Designing a nanobody against a DinB-like protein

The target is a DinB-like domain-containing protein from Chloroflexota, and the sequence shown may be just one domain of it. The site poses a problem of mixed chemistry: nonpolar side chains on helices and strands lie beside loops bearing charges and exposed backbone. A binder must cover the former while supplying partners for any polar groups it buries. All structures and outcomes here are computed, and none rests on a binding measurement.

Target sequence: MKGIHMANEISIQEYLGDYVESLLNATANAVEDLTEEEMVFRPEGPNNSIGFDAWHIGRTADNLVHFAFERETPVWLQQGLHETWNLPKVDQGTGMTPEEAFALVFPAGSELAKYVHDVGEAIVPKIRSMTTDYLLEEMYIRPNGDLSKYQIIGQVIINHGNNHYGQINMMLTMMGKPGLGI

Starting nanobody: QVQLVESGGGSVQAGGSLRLSCAASGSISRFNVMAWFRQAPGKGREGVAVIAGFPKYRDAVKGRFTISQDNAKNTLYLQMNSLKPEDTAMYYCAAVNNMFLDGVLEQPEFYEYWGQGTQVTVSS

Predicted structure:
């Protein structure tokens, strides 16, 4: 039987999908009007740039749901963006030194925002259609150890992604922009 | 930019030994997965050995090859003993940071950084 549920029931799949969609849309909206120069803004010290954080949020969601879960080709590779933007094919930024991260150059915010939005369009329906048995399947994730897929979506995409989104908000206000709200 | 450079290849008779080295331009401790792949003429690249916390090997080389990493020397090694003609191939060093480990021995598409390769030729 298909995934019909009662109007007053709670669905973990819809909850996860809603929060992933919210993260990716908020990230895309936060950067969409930024110039290439603004995308490389970062606070003094070994801190991420706005472009790095937005790219990392999109890449992490894209890689986990597509490649890690199903060995499916990420949107990143389907669109050839590693070649178009001269950015890593596989690497999503985890563990990069400041020197490596600072060498990355990002496109204008409207272009990166389109990628992040396209990731949401691809993966959010997939998350909403996942069965409970599928969400309970475990896989080994470094450095966390064995996690179920629902924990990976919640901890690595949503929670970790919002940490990076908070960094973007702070950087926008440091640049004199209105920020993303309370 | 990360650069990986292999050395130590050459020609050897069956039963002999070689030690391959892979020097990195940056710190290799930055990578959580490092591997050796090989490619014989007309064939695809196949994983030989990987180190991702602990070593894993292709069945055909278990007991004969040893992968190791020396962070102080910034070098990955492949000690190859009891070499066979079937081991003749171009050998490549590869590296990546990857959150998941399934397929790291089987799929070259997991790796971001590659060396240029070093030739190993084993005559009977």
């Amino acid at each position: 039987m298909k995934g019909i549920h009662m109007a007053n029931e709670i669905s973990i799949q819809e909850y996860l999908g809603d929060y992933v969609e919210s993260l990716l849309n908020a990230t895309a909206n936060a950067v969409e009007d930024l110039t290439e120069e603004e995308m490389v803004f970062r606070p003094e010290g070994p801190n991420n740039s706005i472009g790095f954080d937005a790219w990392h949020i999109g890449r992490t969601a894209d890689n986990l749901v597509h490649f890690a879960f199903e060995r499916e080709t990420p949107v990143w590779l389907q669109q050839g963006l590693h070649e178009t933007w001269n950015l890593p094919k596989v690497d999503q930024g985890t563990g990069m030194t400041p020197e490596e991260a600072f060498a990355l150059v990002f496109p204008a915010g409207s272009e990166l925002a389109k990628y992040v939005h396209d990731v949401g369009e691809a993966i959010v329906p997939k998350i909403r259609s996942m069965t409970t048995d599928y969400l309970l399947e475990e896989m080994y994730i470094r450095p966390n150890g064995d996690l179920s897929k629902y924990q990976i979506i919640g901890q690595v995409i949503i929670n970790h992604g919002n940490n990076h989104y908070g960094q973007i908000n702070m950087m926008l206000t440091m640049m004199g922009k209105p920020g993303l709200g309370i | 930019q990360v650069q990986l450079v292999e050395s130590g290849g050459g020609s050897v008779q069956a039963g002999g030994s070689l030690r391959l080295s892979c020097a990195a331009s940056g710190s290799i401790s930055r990578f959580n997965v490092m591997a050796w792949f090989r490619q014989a003429p007309g064939k695809g690249r196949e994983g030989v050995a990987v180190i991702a916390g602990f070593p894993k090997y292709r069945d055909a080389v278990k007991g004969r090859f040893t992968i190791s990493q020396d962070n102080a020397k910034n070098t990955l090694y492949l000690q190859m003993n009891s070499l066979k003609p079937e081991d003749t191939a171009m050998y490549y060093c590869a590296a990546v940071n990857n959150m998941f480990l399934d397929g790291v021995l089987e799929q070259p598409e997991f790796y971001e950084y590659w060396g240029q390769g070093t030739q190993v030729t084993v005559s009977s």

Numbering runs sequentially along each chain and follows no antibody scheme. All mutations are in the binder, and each mutant is compared with the working design, the best so far.

At the start, the binder's CDR3 loop supplies most of the interface. Its M99 and F100 cover nonpolar target residues, while its E112 hydrogen-bonds to the backbone of target K89, V90 and D91. From CDR1, R30 forms salt bridges with target D91 and E100, and N32 meets target R142.

1. If M to L at position 34 and F to T at position 54 are made, binding is likely to be better. These positions, in CDR1 and CDR2, make no persistent contact with the target before or after, so the contacts leave the gain unexplained. Both mutations enter the working design.

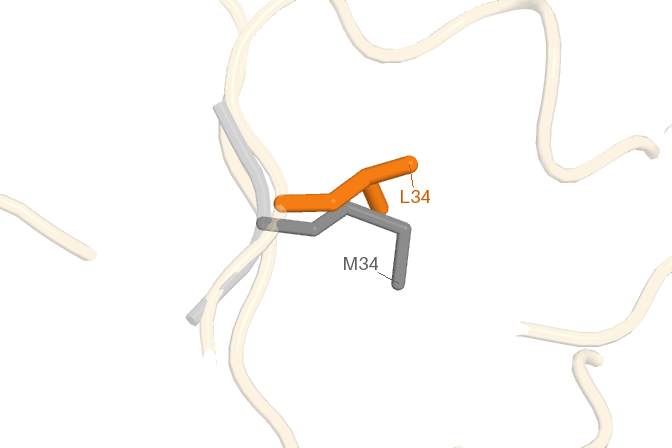
M to L at position 34, with no target residue near enough to draw; close-ups show the old side chain in gray, the new in orange and target residues in blue. The close-ups each come from a single predicted structure, whose polar contacts are dashed; some don't hold up in repeat predictions, and the text doesn't count them.

2. Introduced into the working design, M to I at position 99 produces a predicted gain in binding. This CDR3 residue keeps its backbone hydrogen bond with target R142 and its contact with target V156, but leaves target I141. Binder F100 and F110 gain contacts with target I152 and R71, respectively. A shorter, stiffer hydrophobic side chain may seat the loop better. The mutation is kept.

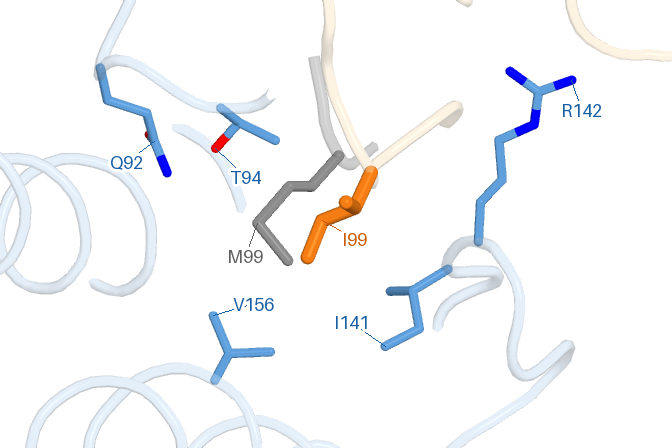
M to I at position 99, with target Q92, T94, I141, R142 and V156.

3. Should N to L at position 98, F to W at position 100 and Q to M at position 107 be made, recognition is predicted to improve greatly. In CDR3, the old F100 lay against target L64, A68, M139, I141 and I152; W100 rests on the helical target residues N63, F67 and A68. Binder L98 grazes target V90 and R142, where asparagine had no lasting contact, and binder M107 lies against target R71 without glutamine's hydrogen bond. Binder I99 now reaches target L64 and T94, while binder R30 loses its bridge to target D91. The broad indole may suit the helical surface, but the credit belongs to the set, and all three are carried forward.

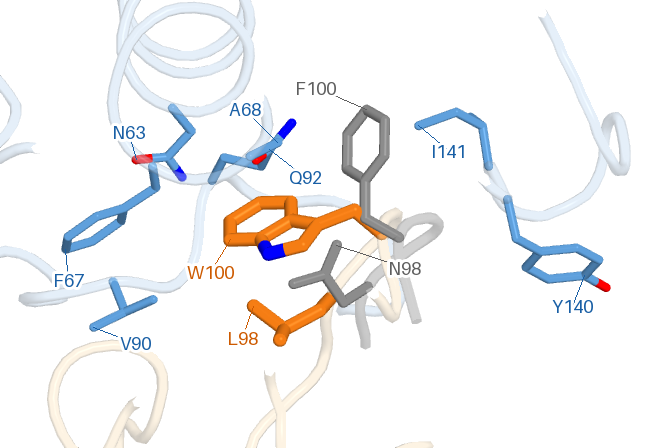
F to W at position 100 and N to L at position 98, with target N63, F67, A68, V90, Q92, Y140 and I141.

4. If L to V at position 98, L to I at position 101 and F to T at position 110 are introduced, the computed verdict is severe impairment. Binder V98 only brushes target V90, and binder I101 preserves the contact with target Y140. Binder F110 lay against target F67, which threonine does not reach. Losing that aromatic pairing is a plausible cause, though it is not isolated. The mutant is discarded.

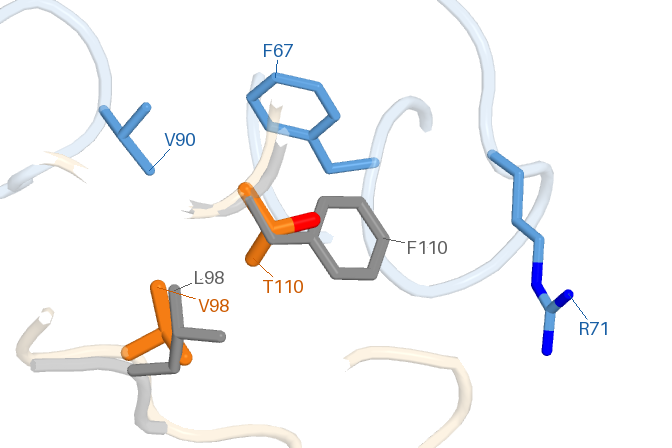
F to T at position 110 and L to V at position 98, with target F67, R71 and V90.

5. If L to S at position 101 is tested, it should come out about level with the working design. Leucine's nonpolar contact with target Y140 gives way to a backbone hydrogen bond with that residue and a hydrogen bond to target R142. Meanwhile, binder N32 loses its hydrogen bonds to target R142. The exchanges appear to cancel, and leucine stays.

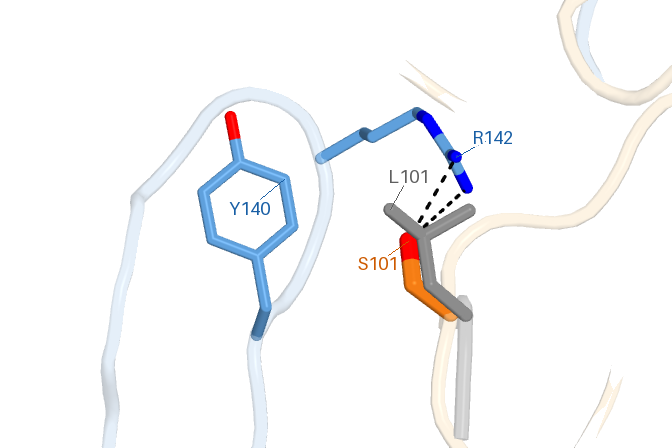
L to S at position 101, with target Y140 and R142.

6. Predicted affinity after N to D at position 97 and L to V at position 101 is essentially unchanged. Binder N97 only skimmed target T94 and G95; aspartate touches target G95 and forms a salt bridge with target R142. Valine still meets target Y140. The new charge pair may merely repay the cost of removing water from it. Neither mutation is adopted.

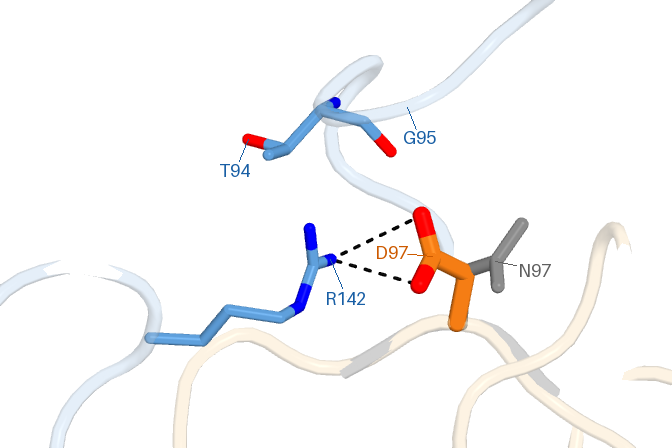
N to D at position 97, with target T94, G95 and R142.

7. If I to T at position 99, W to F at position 100 and E to F at position 112 are made, binding is likely to be far poorer. The mutant cannot be placed reliably on the target, so its contacts are unknown. The mutations shrink two hydrophobic anchors and remove the carboxylate suited to the backbone of target K89 to D91. Any of these could matter, and none is kept.

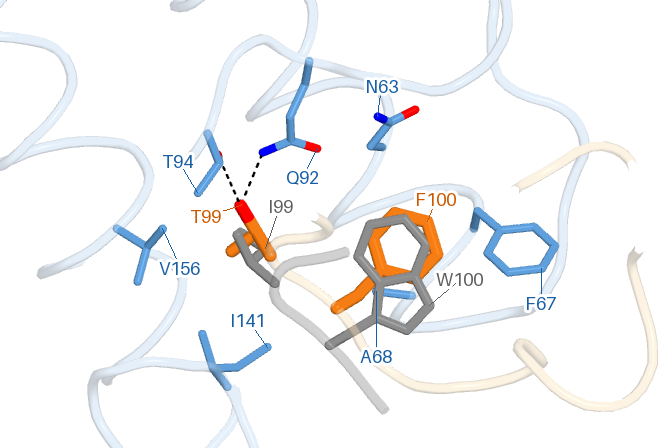
W to F at position 100 and I to T at position 99, with target N63, F67, A68, Q92, T94, I141 and V156.

8. Introduced into the working design, G to R at position 53 and G to P at position 103 produce a large predicted loss. In CDR2, arginine reaches target Y140, whereas glycine grazed target R142. In CDR3, proline loses glycine's faint contact with target R71. Binder N32 also drops a hydrogen bond to target R142. Either glycine may permit a backbone shape that its replacement resists, and both are retained.

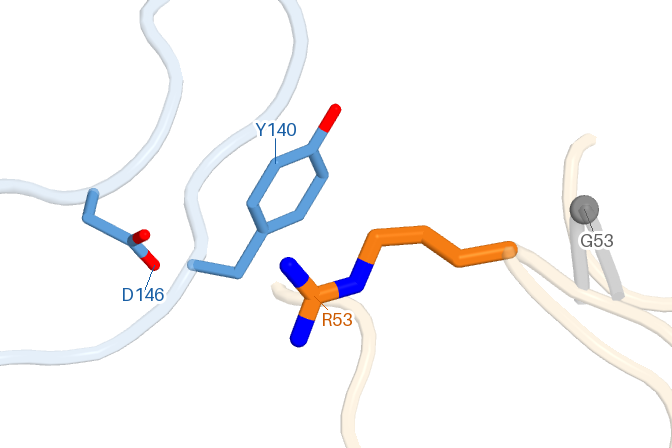
G to R at position 53, with target Y140 and D146.

9. Should N to S at position 97, E to Y at position 106 and F to I at position 110 be made, recognition is expected to deteriorate sharply. Serine hydrogen-bonds to the backbone of target T94, tyrosine loses glutamate's light contact with target R71, and isoleucine still touches target F67. Binder L101 and E109 part from target Y140 and F67, respectively. The flat ring at position 110 may be hard to replace, although blame cannot be apportioned. The working design stands.

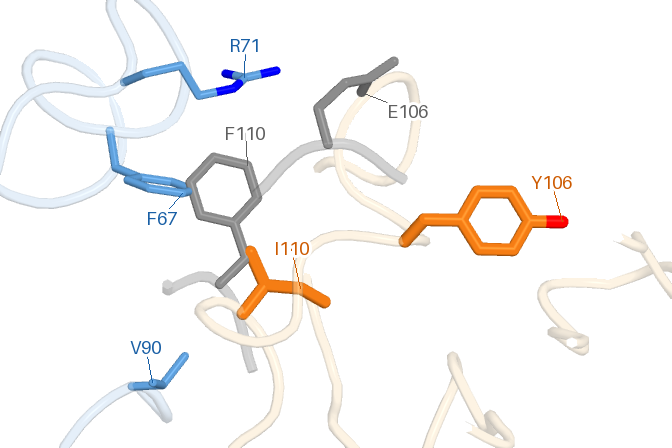
F to I at position 110 and E to Y at position 106, with target F67, R71 and V90.

10. If G to P at position 103 is introduced alone, the computed verdict is severe impairment. Besides glycine's slight contact with target R71, the binder loses the contacts of M107 with target R71 and E109 with target F67, and a backbone hydrogen bond from N32 to target R142. Proline restricts the backbone and probably distorts CDR3, which could also account for mutant 8. Glycine stays.

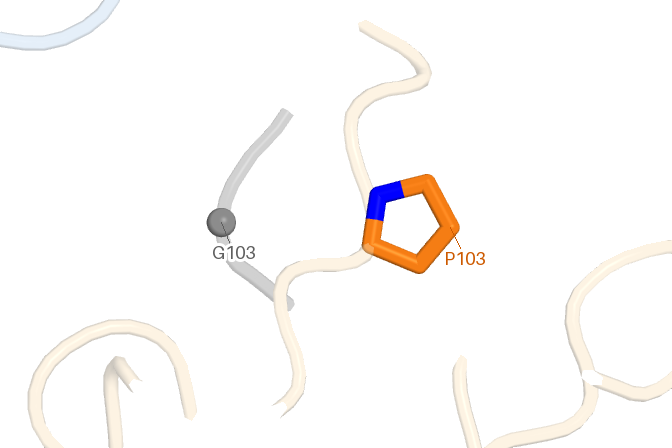
G to P at position 103, with the old binder laid onto the new pose and no target residue near enough to draw.

11. If G to S at position 53 and N to V at position 97 are tested, the mutant should come out behind the working design. Serine loses glycine's marginal contact with target R142, while valine settles against target T94. Binder N32 gives up a hydrogen bond to target R142, perhaps costing more than the new contact returns. Both mutations are dropped.

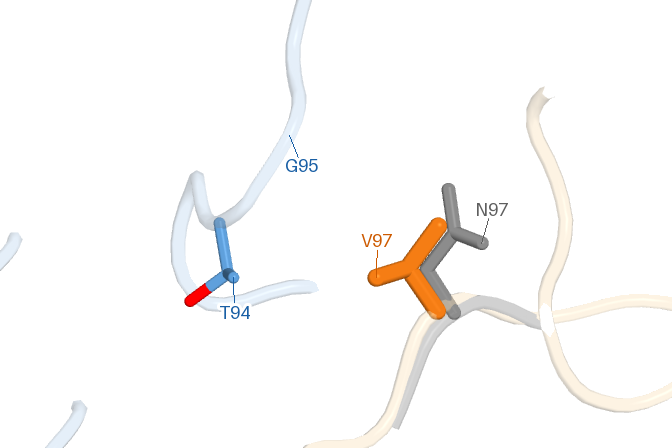
N to V at position 97, with target T94 and G95.

12. Predicted affinity after R to I at position 30, V to K at position 96 and L to V at position 98 is greatly reduced. No trustworthy pose emerges, so any explanation is tentative. Isoleucine cannot reproduce the salt bridge from binder R30 to target E100, and lysine puts a charge where valine bordered nonpolar target V90. The mutant is set aside.

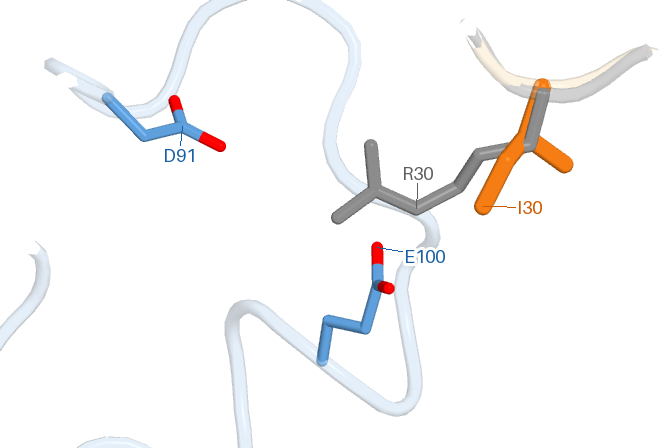
R to I at position 30, with target D91 and E100 and the mutant laid onto the earlier design's pose.

13. If R to Y at position 30, I to R at position 99 and E to Y at position 106 are made, binding is likely to be far poorer. The pose shifts, and neither tyrosine holds a contact. Binder R99 forms salt bridges with target D91 and E100, abandoning isoleucine's contacts with target L64, T94 and R142. Binder N32 also leaves target R142. The new charge pairs seem a poor substitute for the original seating, and nothing is carried forward.

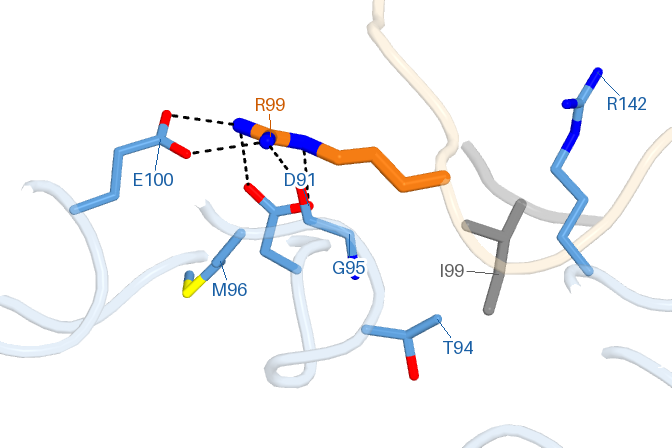
I to R at position 99, with target D91, T94, G95, M96, E100 and R142 and the old binder laid onto the new pose.

14. Introduced into the working design, I to M at position 99, W to F at position 100 and M to Q at position 107 produce a large predicted loss. These restore starting residues. Binder M99 returns to target I141 and V156, binder F100 trades target N63 for R71, and binder Q107 has no steady partner. Since binder L98 remains, it appears insufficient to sustain the earlier gains alone. The reversions are rejected.

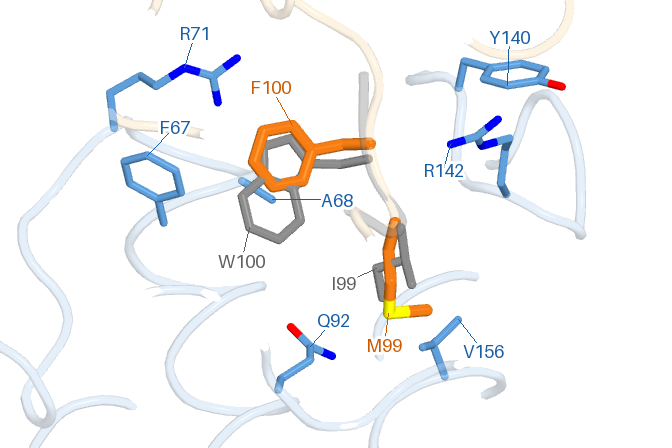
I to M at position 99 and W to F at position 100, with target F67, A68, R71, Q92, Y140, R142 and V156.

15. Should V to L at position 96 and F to W at position 110 be made, recognition is predicted to deteriorate sharply. Leucine contacts target V90 more fully, and tryptophan still meets target F67. However, binder E109 leaves target F67, and binder N32 loses a hydrogen bond to target R142. The added bulk may displace neighbouring residues. Neither mutation is kept.

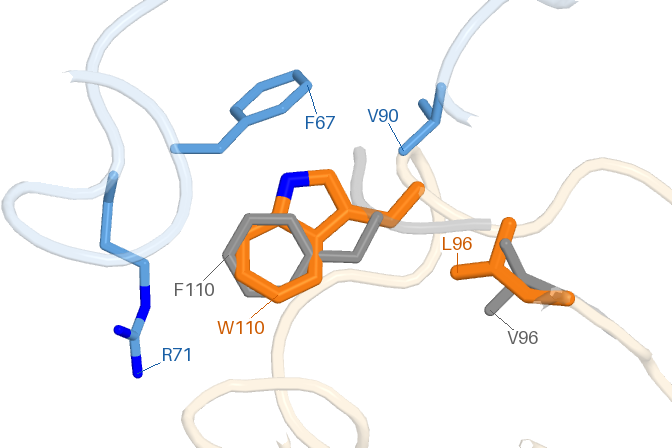
F to W at position 110 and V to L at position 96, with target F67, R71 and V90.

16. If G to E at position 53, L to F at position 98 and L to R at position 101 are introduced, the computed verdict is severe impairment. Binder E53 gains a salt bridge and binder F98 a backbone hydrogen bond, both with target R142, while binder R101 keeps the contact with target Y140. Binder N32 loses its hydrogen bonds to target R142, and binder M107 leaves target R71. Crowding around target R142 is a possible cause. The working design is unchanged.

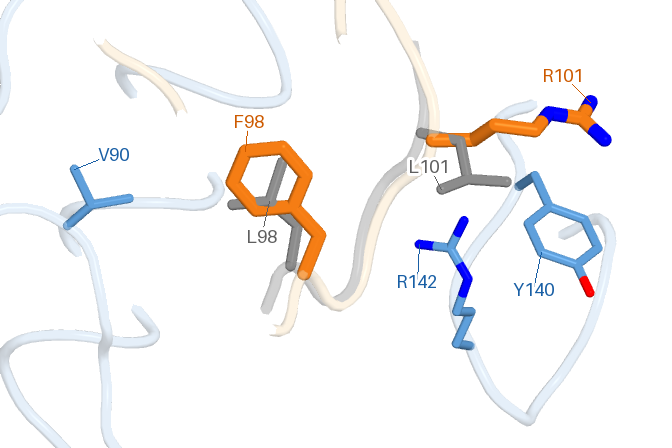
L to R at position 101 and L to F at position 98, with target V90, Y140 and R142.

The best design is mutant 3, which carries L34, T54, L98, I99, W100 and M107. It is predicted to bind far better than the start, and its interface is modelled with confidence.

Final sequence: QVQLVESGGGSVQAGGSLRLSCAASGSISRFNVLAWFRQAPGKGREGVAVIAGTPKYRDAVKGRFTISQDNAKNTLYLQMNSLKPEDTAMYYCAAVNLIWLDGVLEMPEFYEYWGQGTQVTVSS

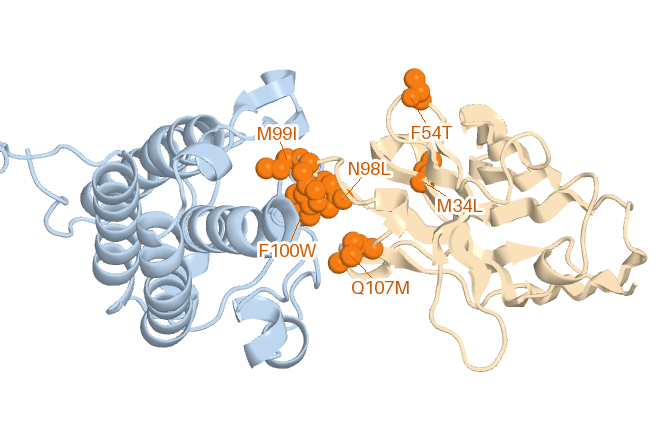
The final complex, with the target in pale blue, the binder in pale orange and side chains that differ from the start as orange spheres.

Against this target, the predictions favor a hydrophobic CDR3 flanked by polar anchors. At its centre, binder I99 meets target L64 and T94 and bonds through its backbone to target R142, while the large aromatic binder W100 covers target N63, F67 and A68. Binder M107 lies along target R71, and binder F110 against target F67. The polar anchors are binder R30 for target E100, binder N32 for target R142, and binder E112 for the backbone of target K89 to D91. Binder position 101 is more permissive, accepting serine or valine.

The predictions argue most directly against proline at binder position 103. Replacing binder R30, G53, V96 or F110 also accompanies losses, though only in combined mutants. Extra salt bridges bring no predicted gain in the mutants that form them, so preserving the shape and nonpolar fit of CDR3 appears the better course.